The binder covered a broad surface of the antitoxin SocA-like Panacea domain-containing protein from Clostridia, running from a tyrosine-rich loop, across the ends of neighbouring helices, to an exposed strand near the target's C-terminus. Every structure and binding outcome here came from prediction, and nothing was measured.

Target sequence: MDKIKGMRLSDIVLLMLQANGGSLRGKTLAQKRAYFLNQFLQLGIPFVPHYYGPYSAELDYAIERCKALGFIEEKSMHFGVKKQGFEIRRYDYNLTPDGMEVVNNLLQRYPSECQKIIDVLQNISHTDKDDYMILSIAAKALHILQTEGRPMTEKEIINEARQFGWEISEQAIDNAAEVLVKLGLVKKDES

Starting minibinder, 64 residues: QSDEYPNVLTEEQKAYIKKQTAYVERKQKKMLARGPAGRKSLSGGSAWELTPELQALADAQALQ

Folding the sequences together gives this model.
């Protein structure tokens, strides 16, 4: 399994913000983009099934490390309260001047590795258009294919998704197929 | 749009993740037992499959 040596997951977080113009709207979008980055570059980031799709606690810890070191700033955006009293929030991130300096140092020390990561992230971002919904469905489908390790029809994918509490409509799975094929992660069988 | 994940996981979310991780591990063992001679292609072009690179990654993850 290939891994980008010398760089930590916290460095990847900073590059995620850099690849997006120095900011990122939401930790969920960060999770989904990191999931696909991990598939492309085989970074060894652990992802586990969450009710909302594949999730990496290690990525969340890396974000908190960047915050604690003063490299990123988090702004909590409030949108209301759900029936059960849960607050509806989005956690937005911006590179600080110190964070920008770290990114510049990474680019100097690991120029080809950083450019490869930035290029992949920008390709993913063209697909999701700053909305995690399509990547979320694509990640769920890809997770199921990787877990089963065999060819699967869309109906089989939708049925298996229910094990994880993931309800995927037939239209959503078609859109996910287009994304996964365009990204070069999946192909369809033909006779 | 709002985030799906809180900054701190609840105990219920941790328990759910643990349960589903165990399920995934069981499925991965079944995948390894099937081996590369498992289902290949289907007539009619209706099945999705991983690229060879991602299939190798899935196999490697299952061995850990």
């Amino acid at each position: 399994m290939d891994k980008i040596k010398g760089m930590r997951l916290s460095d990847i977080v900073l590059l995620m913000l850099q690849a997006n113009g120095g900011s990122l709207r939401g930790k969920t979008l960060a999770q989904k983009r990191a999931y696909f980055l991990n598939q492309f570059l085989q970074l060894g980031i652990p992802f586990v099934p969450h009710y909302y799709g594949p999730y990496s606690a290690e990525l969340d810890y890396a974000i908190e490390r960047c915050k604690a070191l003063g490299f990123i700033e988090e702004k909590s955006m409030h949108f209301g309260v759900k029936k059960q009293g849960f607050e509806i929030r989005r956690y937005d991130y911006n590179l600080t001047p110190d964070g920008m300096e770290v990114v510049n140092n990474l680019l100097q020390r690991y120029p080809s590795e950083c450019q490869k990561i930035i290029d992949v992230l920008q390709n993913i971002s063209h697909t999701d258009k700053d909305d995690y919904m399509i990547l979320s469905i694509a990640a769920k489908a890809l997770h199921i294919l990787q877990t089963e390790g065999r060819p699967m029809t869309e109906k089989e994918i939708i049925n298996e998704a229910r094990q994880f509490g993931w309800e995927i409509s037939e239209q959503a799975i078609d859109n996910a197929a287009e994304v996964l094929v365009k990204l070069g992660l999946v192909k369809k069988d033909e006779s | 749009q709002s985030d799906e994940y809180p900054n701190v996981l609840t105990e219920e979310q941790k328990a759910y993740i643990k349960k589903q991780t165990a399920y995934v591990e069981r499925k991965q063992k079944k995948m390894l037992a099937r081996g590369p001679a498992g289902r290949k292609s289907l007539s009619g072009g209706s099945a999705w499959e991983l690229t060879p690179e991602l299939q190798a990654l899935a196999d490697a993850q299952a061995l850990q």

The binder's opening loop set Y5 among target K27, T28, Q31, H50, Y52 and Y55. Its first helix lay along target H50, P49 and F164, and its short strand paired with the backbone of target K187 and D189. Its second helix rested on target Q39, L142 and Q146. Each trial mutated the incumbent, meaning the best design so far, and was compared with it.

## Trial 1: Y5F, N7D, W48Y

With Y5F, N7D and W48Y, predicted binding was essentially unchanged, and the starting design stayed the incumbent. Binder F5 kept only target H50 and Y55, while D7 exchanged hydrogen bonds to target K27 and E74 for one to Y91. Binder Y48 reached less of the target than tryptophan had, but still bonded to M152 and E154. New contacts elsewhere, including binder L42 against target R150, may have offset the losses.

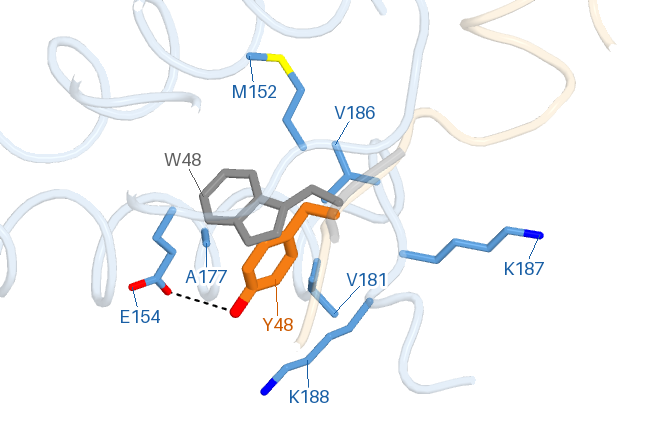
W48Y beside target M152, E154 and A177, with the old side chain gray, the new one orange and target residues blue. Each close-up shows one of several predicted models, with close polar atoms joined by dashes; some don't hold up in repeat predictions, and the text doesn't count them.

## Trial 2: N7M, R34Y, Q61L

The N7M, R34Y and Q61L variant was a poorer predicted binder and was dropped. Binder N7 had hydrogen-bonded to target K27 and E74, which methionine could hardly do. Binder R34 had bonded to the backbone of target E148, whereas Q61 had no consistent partner. The variant could not be placed reliably, so lost polar contacts were only a possible cause.

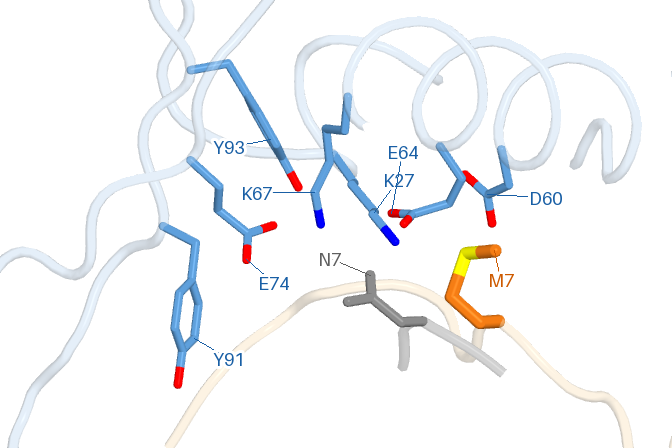
N7M near target K27, E74 and Y91.

## Trial 3: E4Q, R34Y, A47S

Predicted affinity was lower with E4Q, R34Y and A47S, and the incumbent stood. Binder E4 had lain against target T28, Y52 and Y132, and binder A47 against target P151. No dependable bound structure emerged. R34Y had now appeared in two weaker variants, which cast suspicion on it without isolating it.

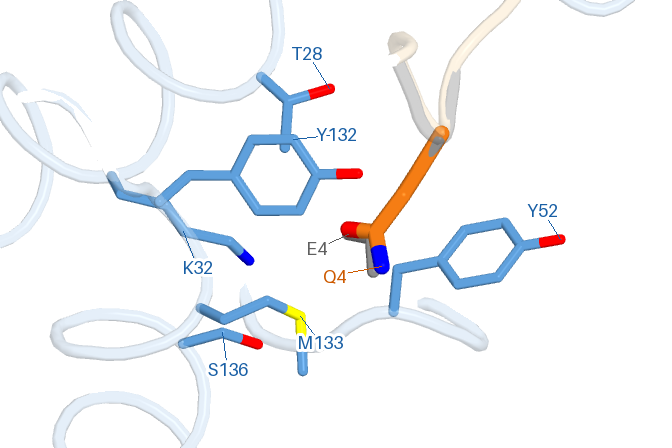
E4Q with target T28, Y52 and Y132.

## Trial 4: E4L, Q28R, L50F

Together, E4L, Q28R and L50F were expected to reduce affinity, so none was kept. Binder L50 had rested on target L145 and Q146, while Q28 only grazed target T147. A rigid phenyl ring may have fitted the leucine's site poorly, but the modelled complex was too uncertain to tell.

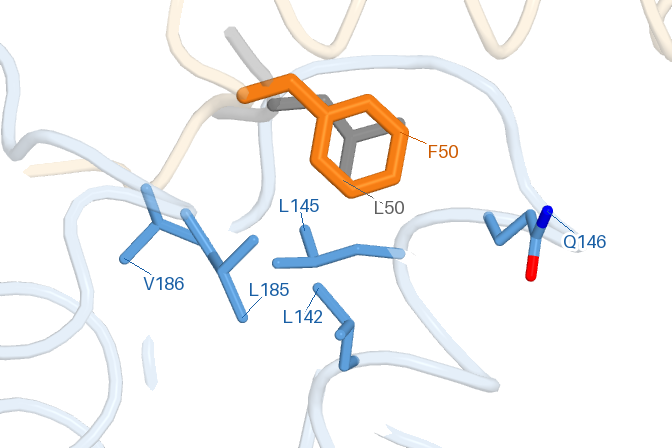
L50F beside target L145, Q146 and L185.

## Trial 5: V24I, E49V, Q55R

A variant carrying V24I, E49V and Q55R was predicted to bind more weakly and was set aside. Binder V24 had fitted against target P49, T147 and F164, and binder Q55 against target G149. Replacing binder E49 removed a negative charge near target D189, which looked helpful on paper. With no trustworthy placement, the contacts left the result unexplained.

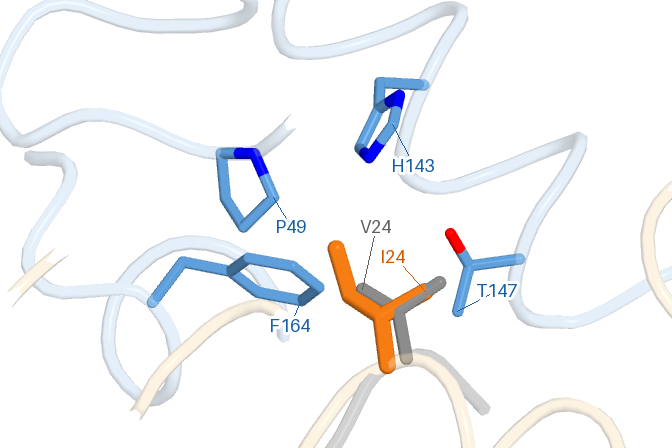
V24I among target P49, T147 and F164.

## Trial 6: Y5W, Q13Y, T51Y

Y5W, Q13Y and T51Y reduced predicted binding and were discarded. Each enlarged a residue already touching the target: binder Y5 sat in a cluster of target side chains, Q13 met target H50, and T51 paired with the backbone of target L185. Crowding was plausible, although the new arrangement remained unresolved.

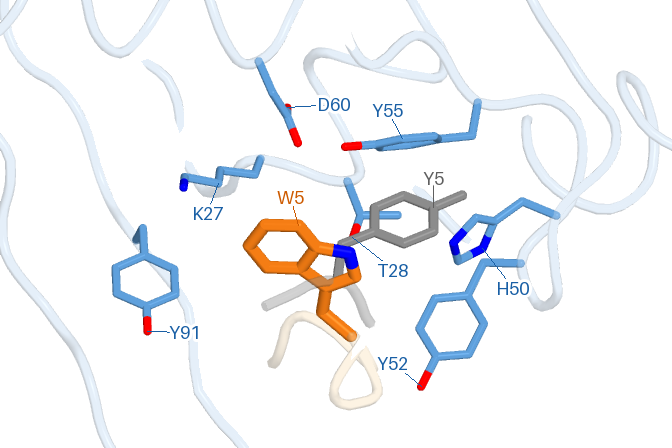
Y5W among target K27, H50, Y52 and Y55.

## Trial 7: I17V, M31W, L50K

Predicted affinity was far lower after I17V, M31W and L50K, leaving the incumbent in place. The mutations shortened the side chain against target V48, H50 and Y55, added bulk beside target E148 and G149, and put a charge by hydrophobic target L145. Any of these could have hurt, and no reliable binding geometry was found.

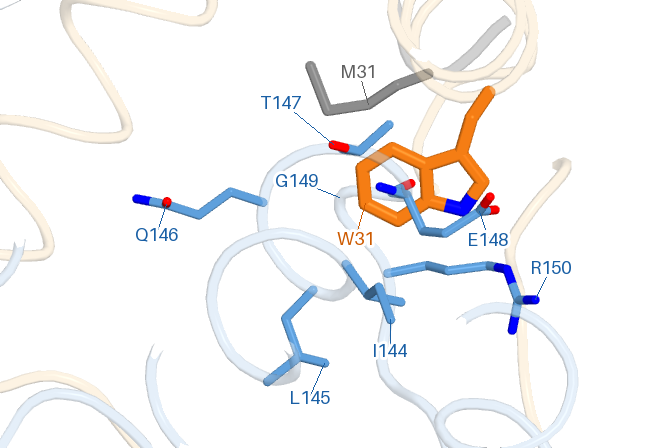
M31W near target E148 and G149, with the variant laid onto the earlier design's pose.

## Trial 8: E4D, M31V, K40M

Combining E4D, M31V and K40M gave a poorer predicted binder, which was not retained. Binder K40 had scarcely reached target P151. Shorter side chains at binder positions 4 and 31 may have lost their reach to target Y52 and E148, respectively, but the variant's position was too doubtful to confirm this.

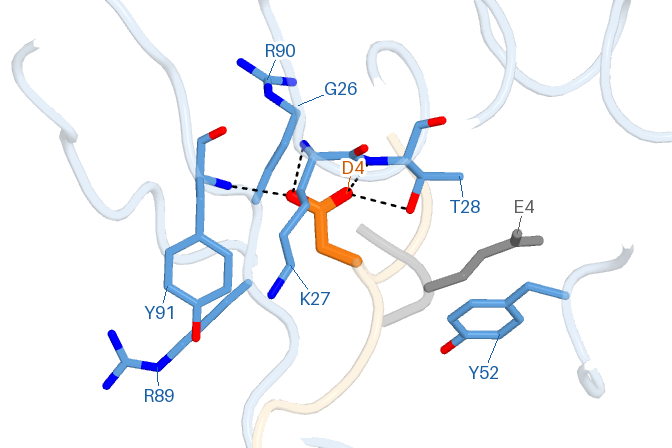
E4D near target K27, T28 and Y52.

## Trial 9: Y23R, W48F, L57Y

The design with Y23R, W48F and L57Y was predicted to bind more tightly and became the incumbent. Binder L57 had only skimmed the surface, whereas Y57 lay against target Q42 and G44 and hydrogen-bonded to N38 and the G44 backbone. Tyrosine's length and hydroxyl plausibly suited this polar patch. Binder R23 gave up target E160 but bonded to the backbone of Q163. Binder F48 kept its backbone bond to target M152 and touched A177 and V181. No single mutation could be credited.

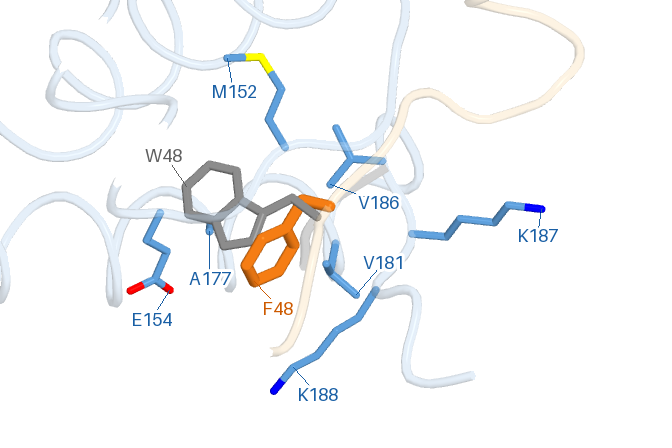
W48F beside target M152, A177 and V181.

## Trial 10: D3E, R39E

Predicted binding was reduced by D3E and R39E, so neither was adopted. Binder E3 met target T28 and Y52 just as aspartate had. Binder R39 had donated a hydrogen bond to the backbone of target G149, while E39 merely brushed target R150 and P151. That lost bond made the charge reversal the likelier cause.

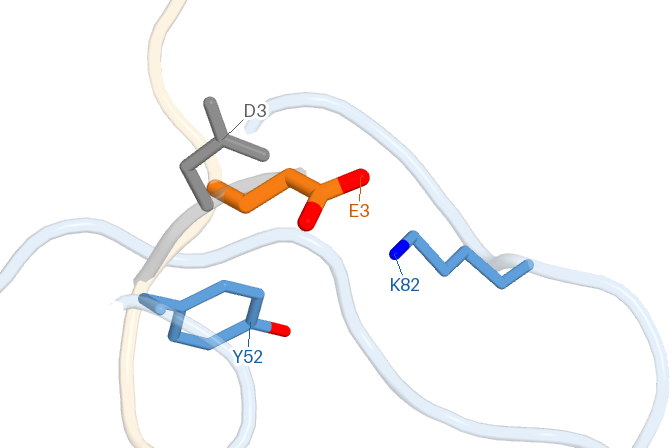
D3E with target Y52 and K82.

## Trial 11: E4Q, Q20L

Predicted affinity was higher with E4Q and Q20L, and both were carried forward. Binder Q4 lost the glutamate's hydrogen bonds to target K27 and T28 but touched R89 as well as R90. Binder L20 kept the same partners, target P49 and F164, whose nonpolar rings may have suited leucine better than glutamine. E4Q had also been in the weaker variant of trial 3, a reminder that a group's outcome need not describe each member.

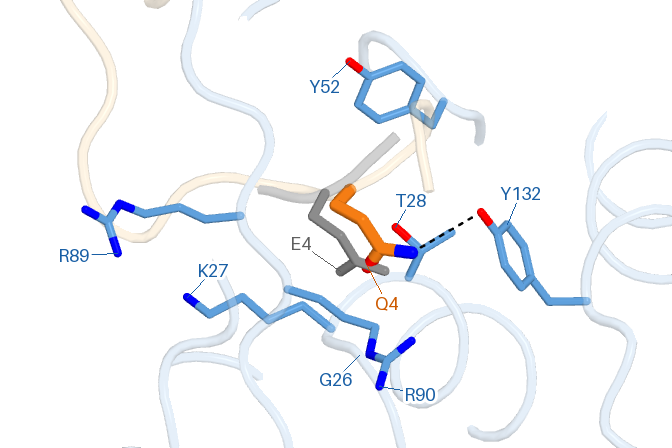
E4Q beside target T28, R89 and R90.

## Trial 12: K27M, K40L, E49Y

K27M, K40L and E49Y produced a much poorer predicted binder, and the incumbent held. Binder K27 had formed salt bridges with target E148 and E160 and a hydrogen bond with Q163, which neutral methionine could not replace. This was a likely cost, although the variant had no credible placement and also altered binder E49 and K40, both near target P151.

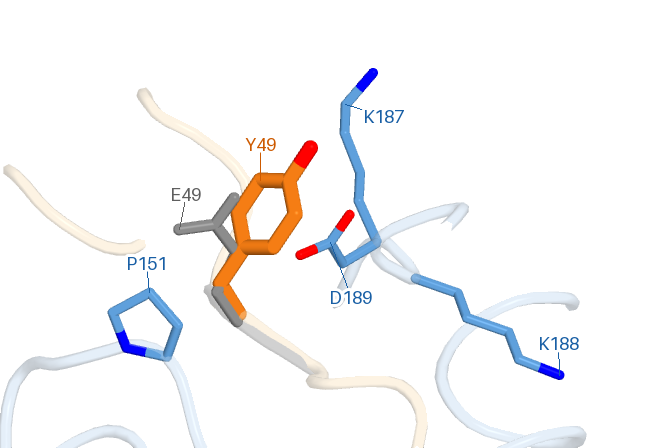
E49Y with target P151, K187 and D189.

## Trial 13: S2K, Y16W, R39A

The set S2K, Y16W and R39A was expected to reduce affinity sharply and was rejected. The backbone of binder S2 had bonded to target Y52, Y16 had leaned on target Y51, and R39 by now made only glancing contact. Tryptophan may have been too bulky at position 16, but no clear bound model was available to check.

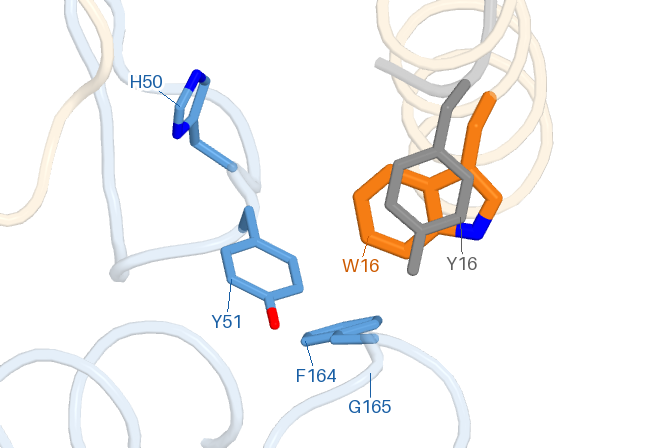
Y16W near target H50, Y51 and F164.

## Trial 14: Q13E, L20H, L54Q

Predicted binding improved with Q13E, L20H and L54Q, making this variant the incumbent. Binder E13 stayed against target Y51 and added a hydrogen bond to H50. Binder H20 preserved the packing with target P49 and F164. Binder Q54 lost target L142 but kept L185 and bonded to the backbone of Q39. The added hydrogen bonds, including one from binder Y5 to the backbone of target P54, may together have explained the gain.

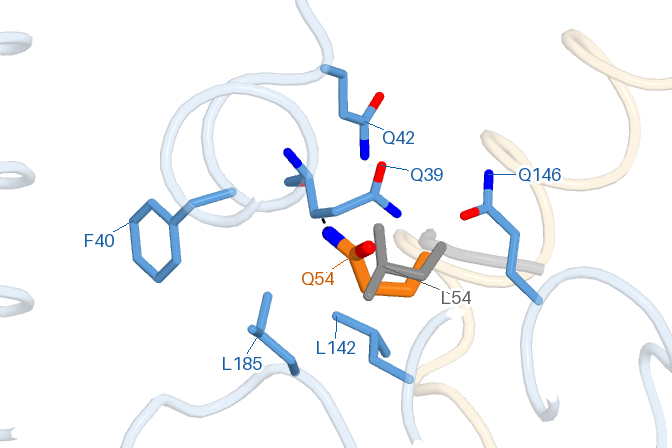
L54Q among target Q39, L142 and L185.

## Trial 15: Y5H, K40W, S41R

With Y5H, K40W and S41R, the design was predicted to bind far more weakly and was abandoned. Binder K40 and S41 had hardly touched target P151, whereas Y5 had packed extensively and bonded to the backbone of target G53 and P54. Histidine's smaller, more polar ring may have filled that site poorly, though the new complex was too uncertain to inspect.

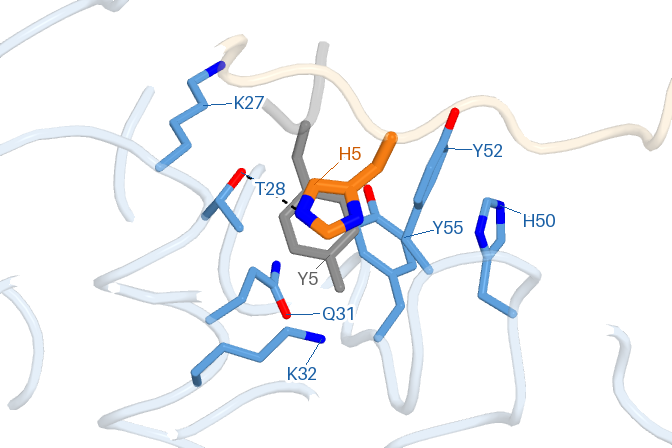
Y5H among target T28, H50, Y52 and Y55.

## Trial 16: Q1S, E12L, E49L

Q1S, E12L and E49L lowered predicted affinity and were not kept. Binder S1 lost the glutamine's contact with target F79, and L12 found no steady partner. Binder L49 preserved strand pairing with target K187 and removed the like charge near D189, yet this apparent relief did not rescue the set. Binder K27 also lost its hydrogen bond to target Q163, which may have contributed.

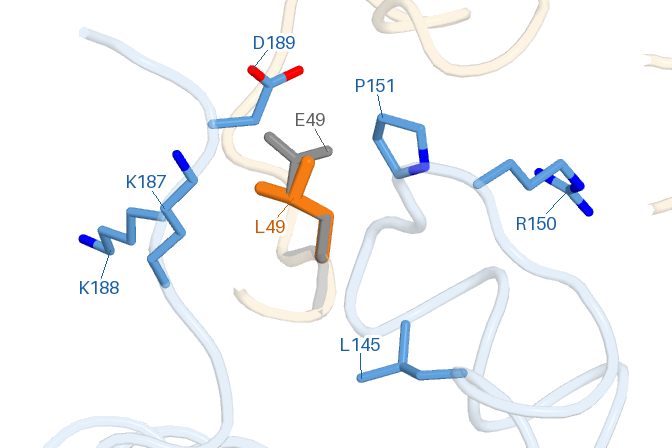
E49L beside target P151, K187 and D189.

## Trial 17: I17E, V24I, S41Y

Predicted binding was greatly reduced by I17E, V24I and S41Y, so the incumbent remained. Binder I24 gained target T147, and Y41 settled against target P151 and T153. Binder E17, however, kept only target V48, losing H50 and Y55, and nearby binder L9 and E13 also lost interactions with that loop. A charge in this hydrophobic contact probably outweighed the extra packing.

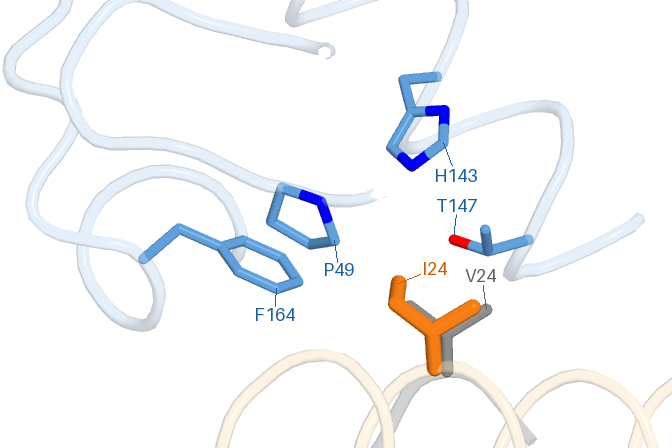
V24I with target P49, H143, T147 and F164.

## The resulting design

The best design was the incumbent from trial 14, a far better predicted binder than the start, with a confidently modelled interface. It carried E4Q, Q13E, Q20H (by way of leucine), Y23R, W48F, L54Q and L57Y.

Final sequence: QSDQYPNVLTEEEKAYIKKHTARVERKQKKMLARGPAGRKSLSGGSAFELTPEQQAYADAQALQ

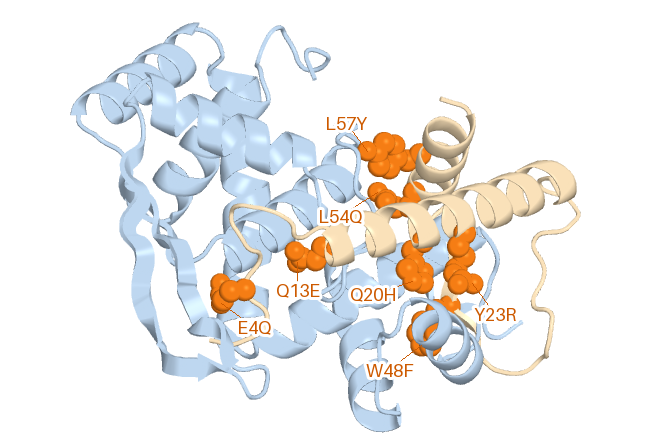
The whole final complex, with the target pale blue, the binder pale orange and side chains that differ from the start as orange spheres.

## What the predictions favored

Because mutations always came in groups, preferences at single positions remained inferences. Against the target loop from V48 to Y55, the predictions favored tyrosine at binder position 5, with phenylalanine tolerated in one combination, along with tyrosine at 16, hydrophobic isoleucine at 17 and a hydrogen-bonding glutamate at 13. Target P49 and F164 were suited by leucine or histidine at binder position 20 and valine at 24, while acidic target E148 and E160 called for a positive charge at binder position 27.

The binder's strand relied on backbone pairing, leucine at 50 and an aromatic ring at 48 that did not need to be tryptophan. In the second helix, the predictions favored binder Q54 and Y57, which could both pack and hydrogen-bond to target backbone.

The changes to avoid were a charge at binder position 17 or 50, loss of the lysine at 27, histidine at 5, and tryptophan at 5, 16 or 31. Every variant that replaced binder R34 or E49 was also a poorer predicted binder, so a nearby like charge on the target was not sufficient reason to remove either.